The target was a bacterial nucleotidyltransferase. Its site was a mostly helical surface, adjoining a loop, where leucine and valine side chains lay among polar and charged ones. The binder was a nanobody of 112 residues, numbered sequentially along the chain and not by an antibody scheme.

Target sequence: MENRLKYKIHQYADAVQNFEESLSIDFNKYPEVVIDSLKSGRVQKFKFCVELLWKTIKIYLWEINGIDSKSPKIVVKDFFNLDNCSVQEYEKLIEMLNDRNKLSHIYSKEQFEEIYNRVVQTLPVFLKVKKVLL

Starting nanobody: EVQLVESGGGLVQAGGSLRLSCVASGITDSLKYMAWYRQPPGNERDWVATIVLRAIQYADSVKGRFTVSRDNAKNTLYLQMNSLEPEDTATYYCWDLYDFIWGQGTLVTVSS

Here is the predicted structure of the unmutated complex.
Amino acid sequence: MENRLKYKIHQYADAVQNFEESLSIDFNKYPEVVIDSLKSGRVQKFKFCVELLWKTIKIYLWEINGIDSKSPKIVVKDFFNLDNCSVQEYEKLIEMLNDRNKLSHIYSKEQFEEIYNRVVQTLPVFLKVKKVLL
Amino acid sequence: EVQLVESGGGLVQAGGSLRLSCVASGITDSLKYMAWYRQPPGNERDWVATIVLRAIQYADSVKGRFTVSRDNAKNTLYLQMNSLEPEDTATYYCWDLYDFIWGQGTLVTVSS
Repeated sequence: MENRLKYKIHQYADAVQNFEESLSIDFNKYPEVVIDSLKSGRVQKFKFCVELLWKTIKIYLWEINGIDSKSPKIVVKDFFNLDNCSVQEYEKLIEMLNDRNKLSHIYSKEQFEEIYNRVVQTLPVFLKVKKVLL
Repeated sequence: EVQLVESGGGLVQAGGSLRLSCVASGITDSLKYMAWYRQPPGNERDWVATIVLRAIQYADSVKGRFTVSRDNAKNTLYLQMNSLEPEDTATYYCWDLYDFIWGQGTLVTVSS
């Protein structure tokens, strides 16, 4: 495995671990203002994980398959088409990319909470992609 | 492989309570990444609750009435449903977010 790819996989794995640790915090004992900050932290870690996910897969596809995929959704589509994930995982990855983009346009707490509820569900997909890349 | 079996459904009057169980068999991740969904008659499955590690989320329609919990010693996920309404009538499914595995479902009917 090329040193460049190994380094990106390490960066990705570290980001996923940080996101996972954030989901191990029990909110039950905190006031609402602390909970709001912790949710924002989880969302920030999610955004970082998504950026590293597609950038790492891009390098993986180049090194392993000789494919130069130019955009995040094409990277994820090529990853799926080469049988690296299931259709359910692919659909979730596309949703995650869309949610990452939507986070730049949030104007209400309701919009934030809708995306946040999906963000919490994403950890297993990050873990599965990590397993494929290693 | 992982199998999920729901139980605890039945007929209950509005205002009543039920506790659903979802027993996991097979390996591994001991209910770390789970959700509850429900399918009202003639409708699509609707998200009810998620539990991922210590992060727990509820759909607005059930918040304050439903509580998810787990007992790792029994490999069981629970959904406590209080103040049931006729609109809660559905087949309830547990779902493994890691393996994308559904249980077979348990029917809850809430009568007025």

Initially, CDR2 lay against target residues including L23, V120 and L123, CDR1 met P124 and L127, and CDR3 reached Q88, E89, Q121, P124 and K128. All structures and outcomes were computed, and none was measured experimentally. Each variant was built from and compared with the best design so far, termed the reference.

The first variant was R54→G + L97→P. In CDR2, R54 had formed a backbone hydrogen bond with target L23 and touched S24 and D26, while L97 in CDR3 had rested on target Q121. What the pair did was sharply reduce predicted binding. G54 had no stable contact, P97 only grazed target Q121 and P124, and the pose shifted. Glycine's flexibility or proline's rigidity may have disturbed the loops.

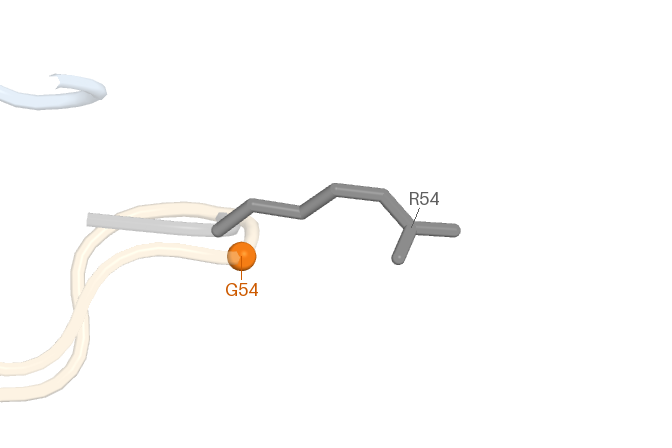
R54→G, with the old binder overlaid on the new pose and no target residue near enough to draw; close-ups show old side chains in gray, new ones in orange and target residues in blue. Only one of the repeated predictions is pictured each time, with dashes for its possible hydrogen bonds; the description keeps to bonds found in a majority of the models.

V52→L lengthened a CDR2 side chain that sat against target V120 and L123. The mutation was a large loss for predicted binding. No reliable pose emerged, which suggested that the space accommodating valine could not take leucine.

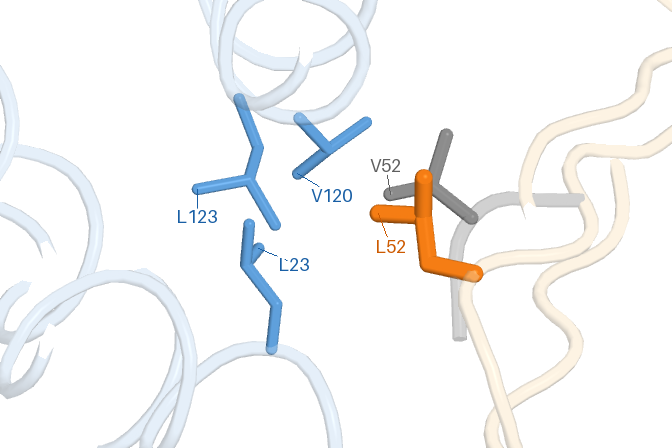
V52→L with target L23, V120 and L123.

D99→N removed the charge from a CDR3 residue that only brushed target K128. The sequence containing it was predicted to bind about as tightly as the reference, and was not adopted. N99 made the same marginal contact, so the charge apparently mattered little.

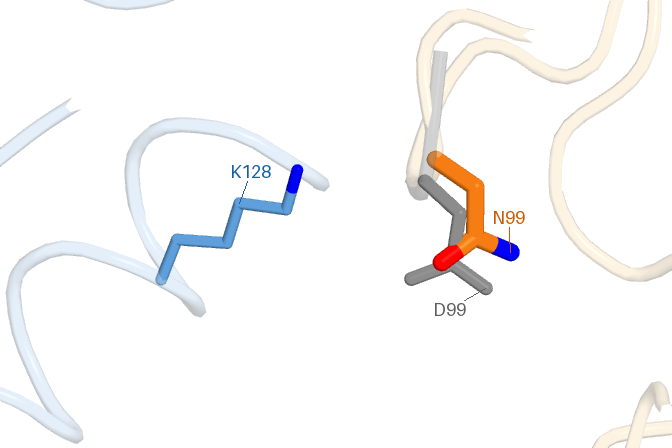
D99→N beside target K128.

L53→P + R54→M altered adjacent CDR2 residues. L53 had lain against target E20, L23 and L123, and R54 against L23, S24 and D26. The computed consequence was greatly weakened binding. The nanobody could not be placed with confidence. Proline may have distorted the backbone that paired with target L23, although its effect was not isolated.

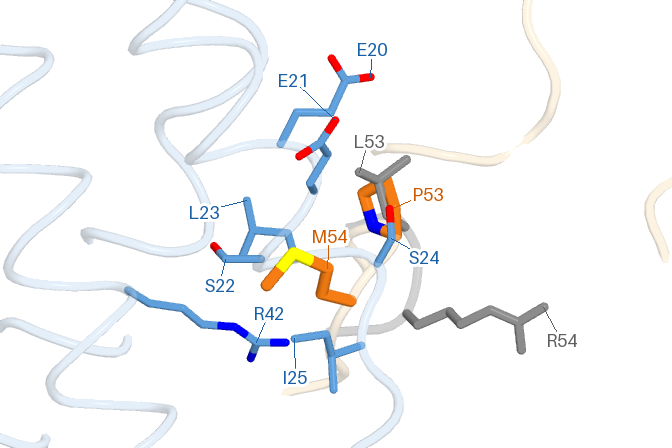
L53→P + R54→M overlaid on the earlier pose, with target E20 through I25 and R42.

R54→A + Y98→M shortened the same arginine and replaced a CDR3 tyrosine that touched target P124 and K128. The predicted verdict was improved binding, and this variant became the reference. A54 gave up target D26 but kept the S24 contact and the backbone bond to L23. M98 retained the tyrosine's contacts, including a backbone hydrogen bond to target K128. Neither the long arginine nor the aromatic ring seemed necessary, but the contacts did not explain the gain.

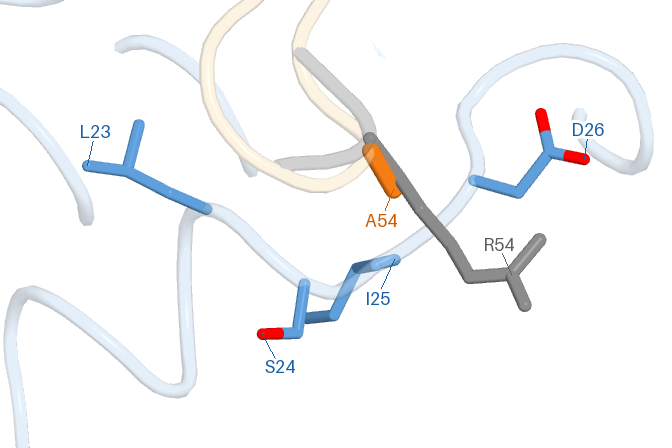
R54→A with target L23, S24, I25 and D26.

In A54→L + F100→A, the alanine had adjoined target L23 and S24, and the CDR3 phenylalanine had covered target Q88 and E89. Together the mutations cut modelled binding severely. L54 additionally reached target I25 and D26, but A100 made no lasting contact. Binder L97 also left target Q121, and a salt bridge that binder D99 made with target K128 in the reference disappeared. Lost packing at position 100 was one plausible cause.

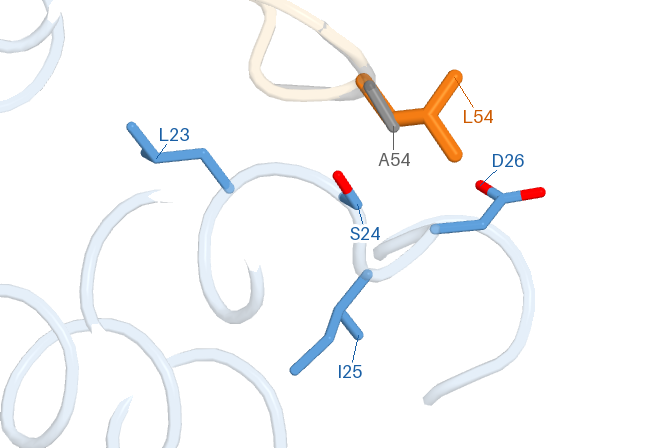
A54→L with target L23, S24, I25 and D26.

T50→V + L53→G changed a CDR2 threonine hydrogen-bonded to target Q121, along with the leucine facing target E20, L23 and L123. The combination was a major loss for computed binding. It yielded no dependable pose. Valine lacks threonine's hydroxyl and glycine offers no side chain for packing, so either could have been responsible.

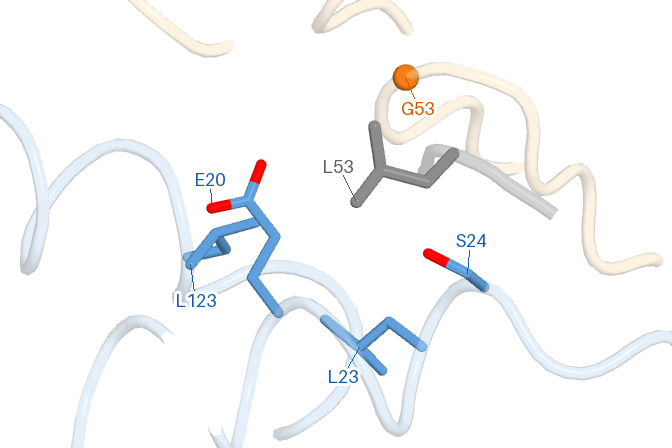
L53→G with target E20, L23, S24 and L123.

D29→H + F100→M involved a CDR1 residue without a regular target partner and the phenylalanine on target Q88 and E89. This sequence was predicted to bind more tightly, and both mutations were carried forward. H29 remained unengaged, M100 kept the phenylalanine's contacts, and the salt bridge from binder D99 to target K128 was lost, making it appear dispensable. Flexible methionine may have fitted better along the target side chains, though a contribution from H29 could not be excluded.

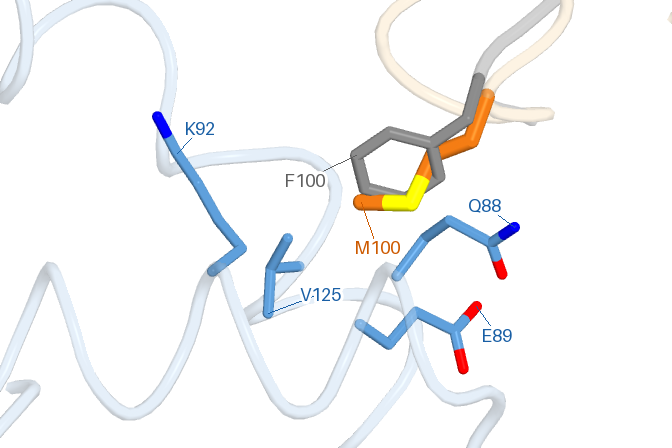
F100→M with target Q88, E89, K92 and V125.

L53→F + A55→V enlarged two CDR2 residues. L53 had contacted target E20, L23 and L123, while A55 had both touched target L23 and hydrogen-bonded to its backbone. The expected consequence was much weaker binding. F53 met only target L23 and S24, and V55 touched target L23 and V120 without the backbone bond. The added bulk probably kept the loop from seating closely.

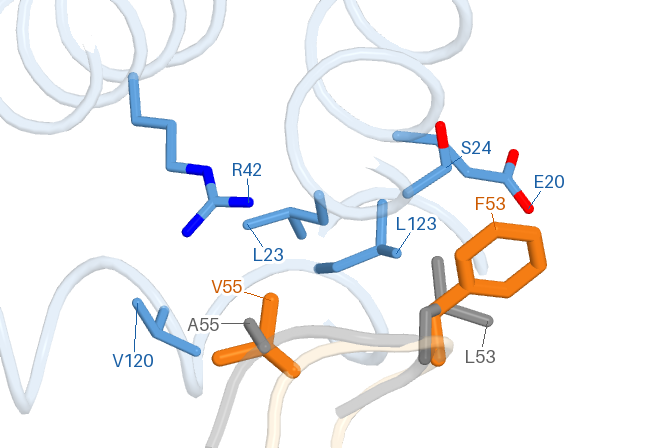
L53→F + A55→V with target E20, L23, S24, R42, V120 and L123.

Y33→G + L97→I replaced the CDR1 tyrosine resting on target P124 and the CDR3 leucine on target Q121. The modelled verdict was far worse binding. G33 no longer engaged the target, although I97 reached both Q121 and P124, and binder K32 gained a salt bridge with target E20. Aromatic rings pack well against proline, and losing that pairing may have outweighed the additions.

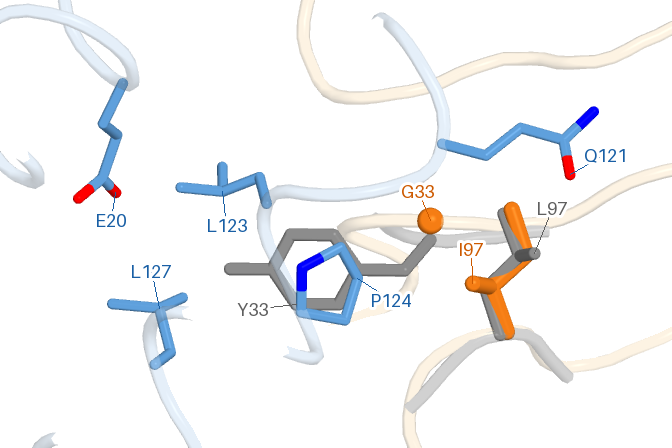
Y33→G + L97→I with target E20, Q121, L123, P124 and L127.

In L53→R + M98→L, the original leucine had faced target E20, L23 and L123, and the methionine had spanned target P124, L127 and K128. What these mutations did was markedly lower predicted binding. R53 formed a salt bridge with target E20 and a hydrogen bond to S24 but left L23, while L98 lost target L127. The new polar bonds apparently did not repay the loss of hydrophobic contact.

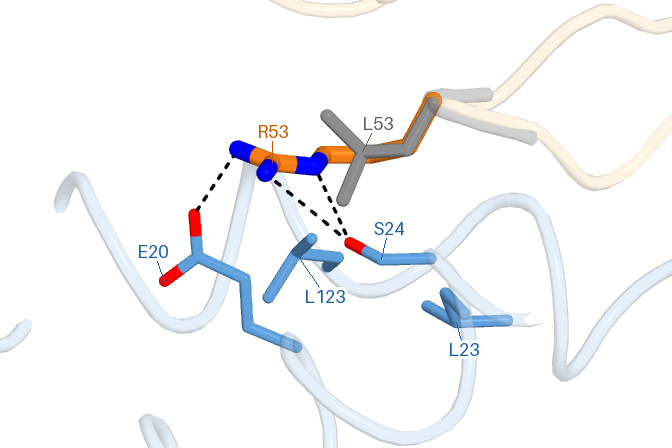
L53→R with target E20, L23, S24 and L123.

V52→G removed the side chain lying on target V120 and L123. It was a heavy loss for modelled binding. No trustworthy pose was found, perhaps because glycine left a gap and loosened the loop. Taken with the leucine result, this implied a narrow size preference at position 52.

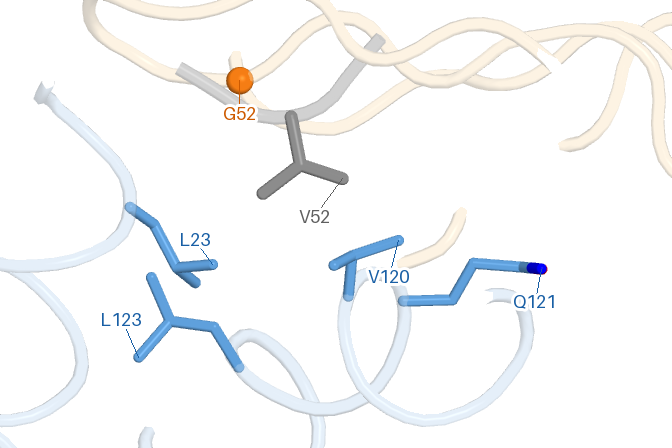
V52→G with target L23, V120, Q121 and L123.

Q57→T shortened a CDR2 residue that leaned on target Y116 and V120. The resulting sequence was predicted to bind more tightly and became the reference. T57 had the same partners, so the contacts alone gave no explanation. A compact, branched side chain may have provided that packing while sacrificing less freedom of motion.

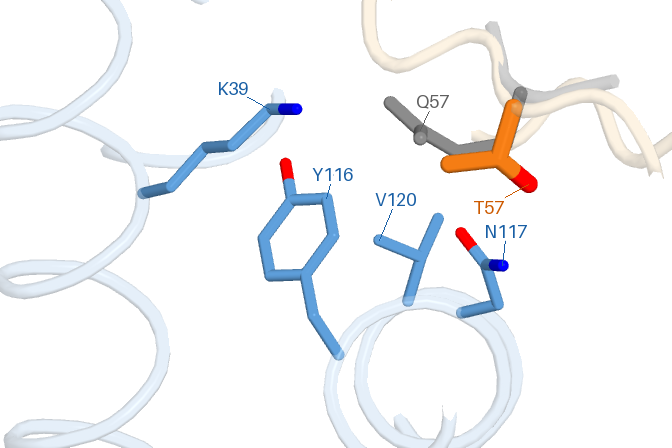
Q57→T with target K39, Y116, N117 and V120.

A55→F + Y58→I changed the alanine bonded to the backbone of target L23 and a CDR2 tyrosine that skimmed target N117. The predicted consequence was severely weakened binding. The pose was uncertain. Crowding at position 55 would agree with the earlier valine variant, although neither variant tested that position alone.

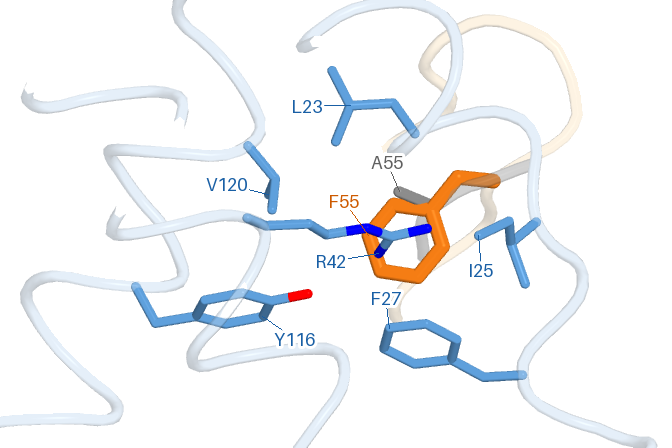
A55→F with target L23, I25, F27, R42, Y116 and V120.

Y58→M + M100→A replaced the same tyrosine near target N117 and the methionine on target Q88 and E89. The computed verdict was worse binding. M58 stayed at the edge of the interface, whereas A100 lost both partners. As in the previous variant with alanine here, the side chain was probably too short to reach them.

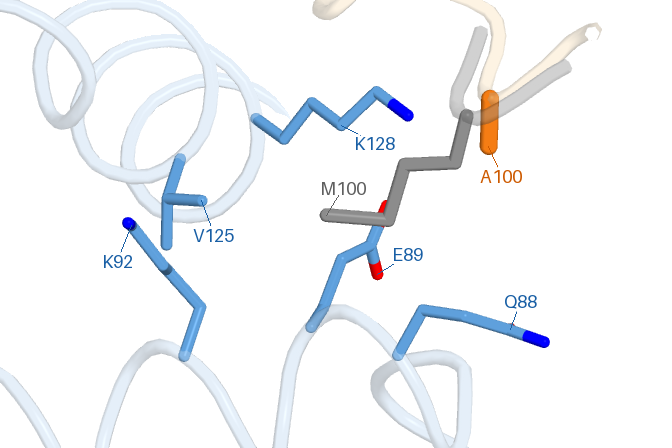
M100→A with target Q88, E89, K92, V125 and K128.

The best design overall carried D29→H + R54→A + Q57→T + Y98→M + F100→M. Its interface was modelled with confidence, and its predicted binding was far better than that of the starting nanobody.

Final sequence: EVQLVESGGGLVQAGGSLRLSCVASGITHSLKYMAWYRQPPGNERDWVATIVLAAITYADSVKGRFTVSRDNAKNTLYLQMNSLEPEDTATYYCWDLMDMIWGQGTLVTVSS

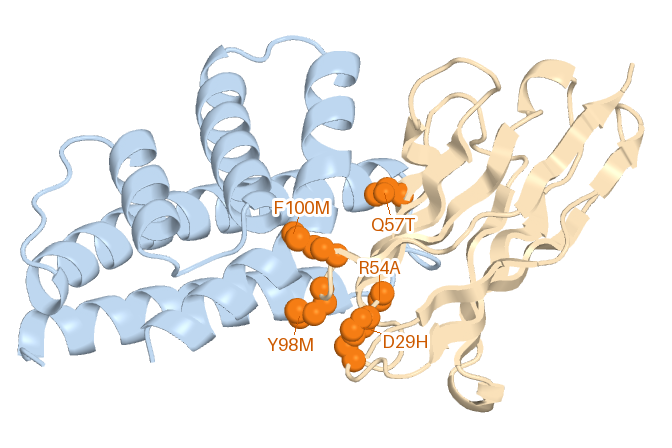
The final complex, with the target in pale blue, the binder in pale orange and side chains differing from the start as orange spheres.

Overall, the predictions favored a closely fitted CDR2 over target L23, V120 and L123. This meant valine at binder position 52, leucine at 53, and alanines at 54 and 55 whose backbones bonded to target L23, with threonine at 57 against target Y116 and V120. Around this core, the favored design kept Y33 on target P124, T50 and framework Y37 hydrogen-bonded to target Q121, L97 against that same glutamine, and framework W47 on target N117. In CDR3 it used long, flexible, nonpolar side chains, with M98 on target P124 and K128 and M100 on target Q88 and E89.

The predictions disfavored enlarging or removing the side chain at binder position 52, replacing the leucine at 53, adding bulk at 55, truncating 33 or 100, and putting glycine or proline at contacting loop positions. The preferences at 52 and 57 rested on single mutations, whereas the others were inferred from paired mutations or retained contacts and were less certain. Variants that gained a salt bridge while giving up nonpolar packing were predicted to bind much more weakly.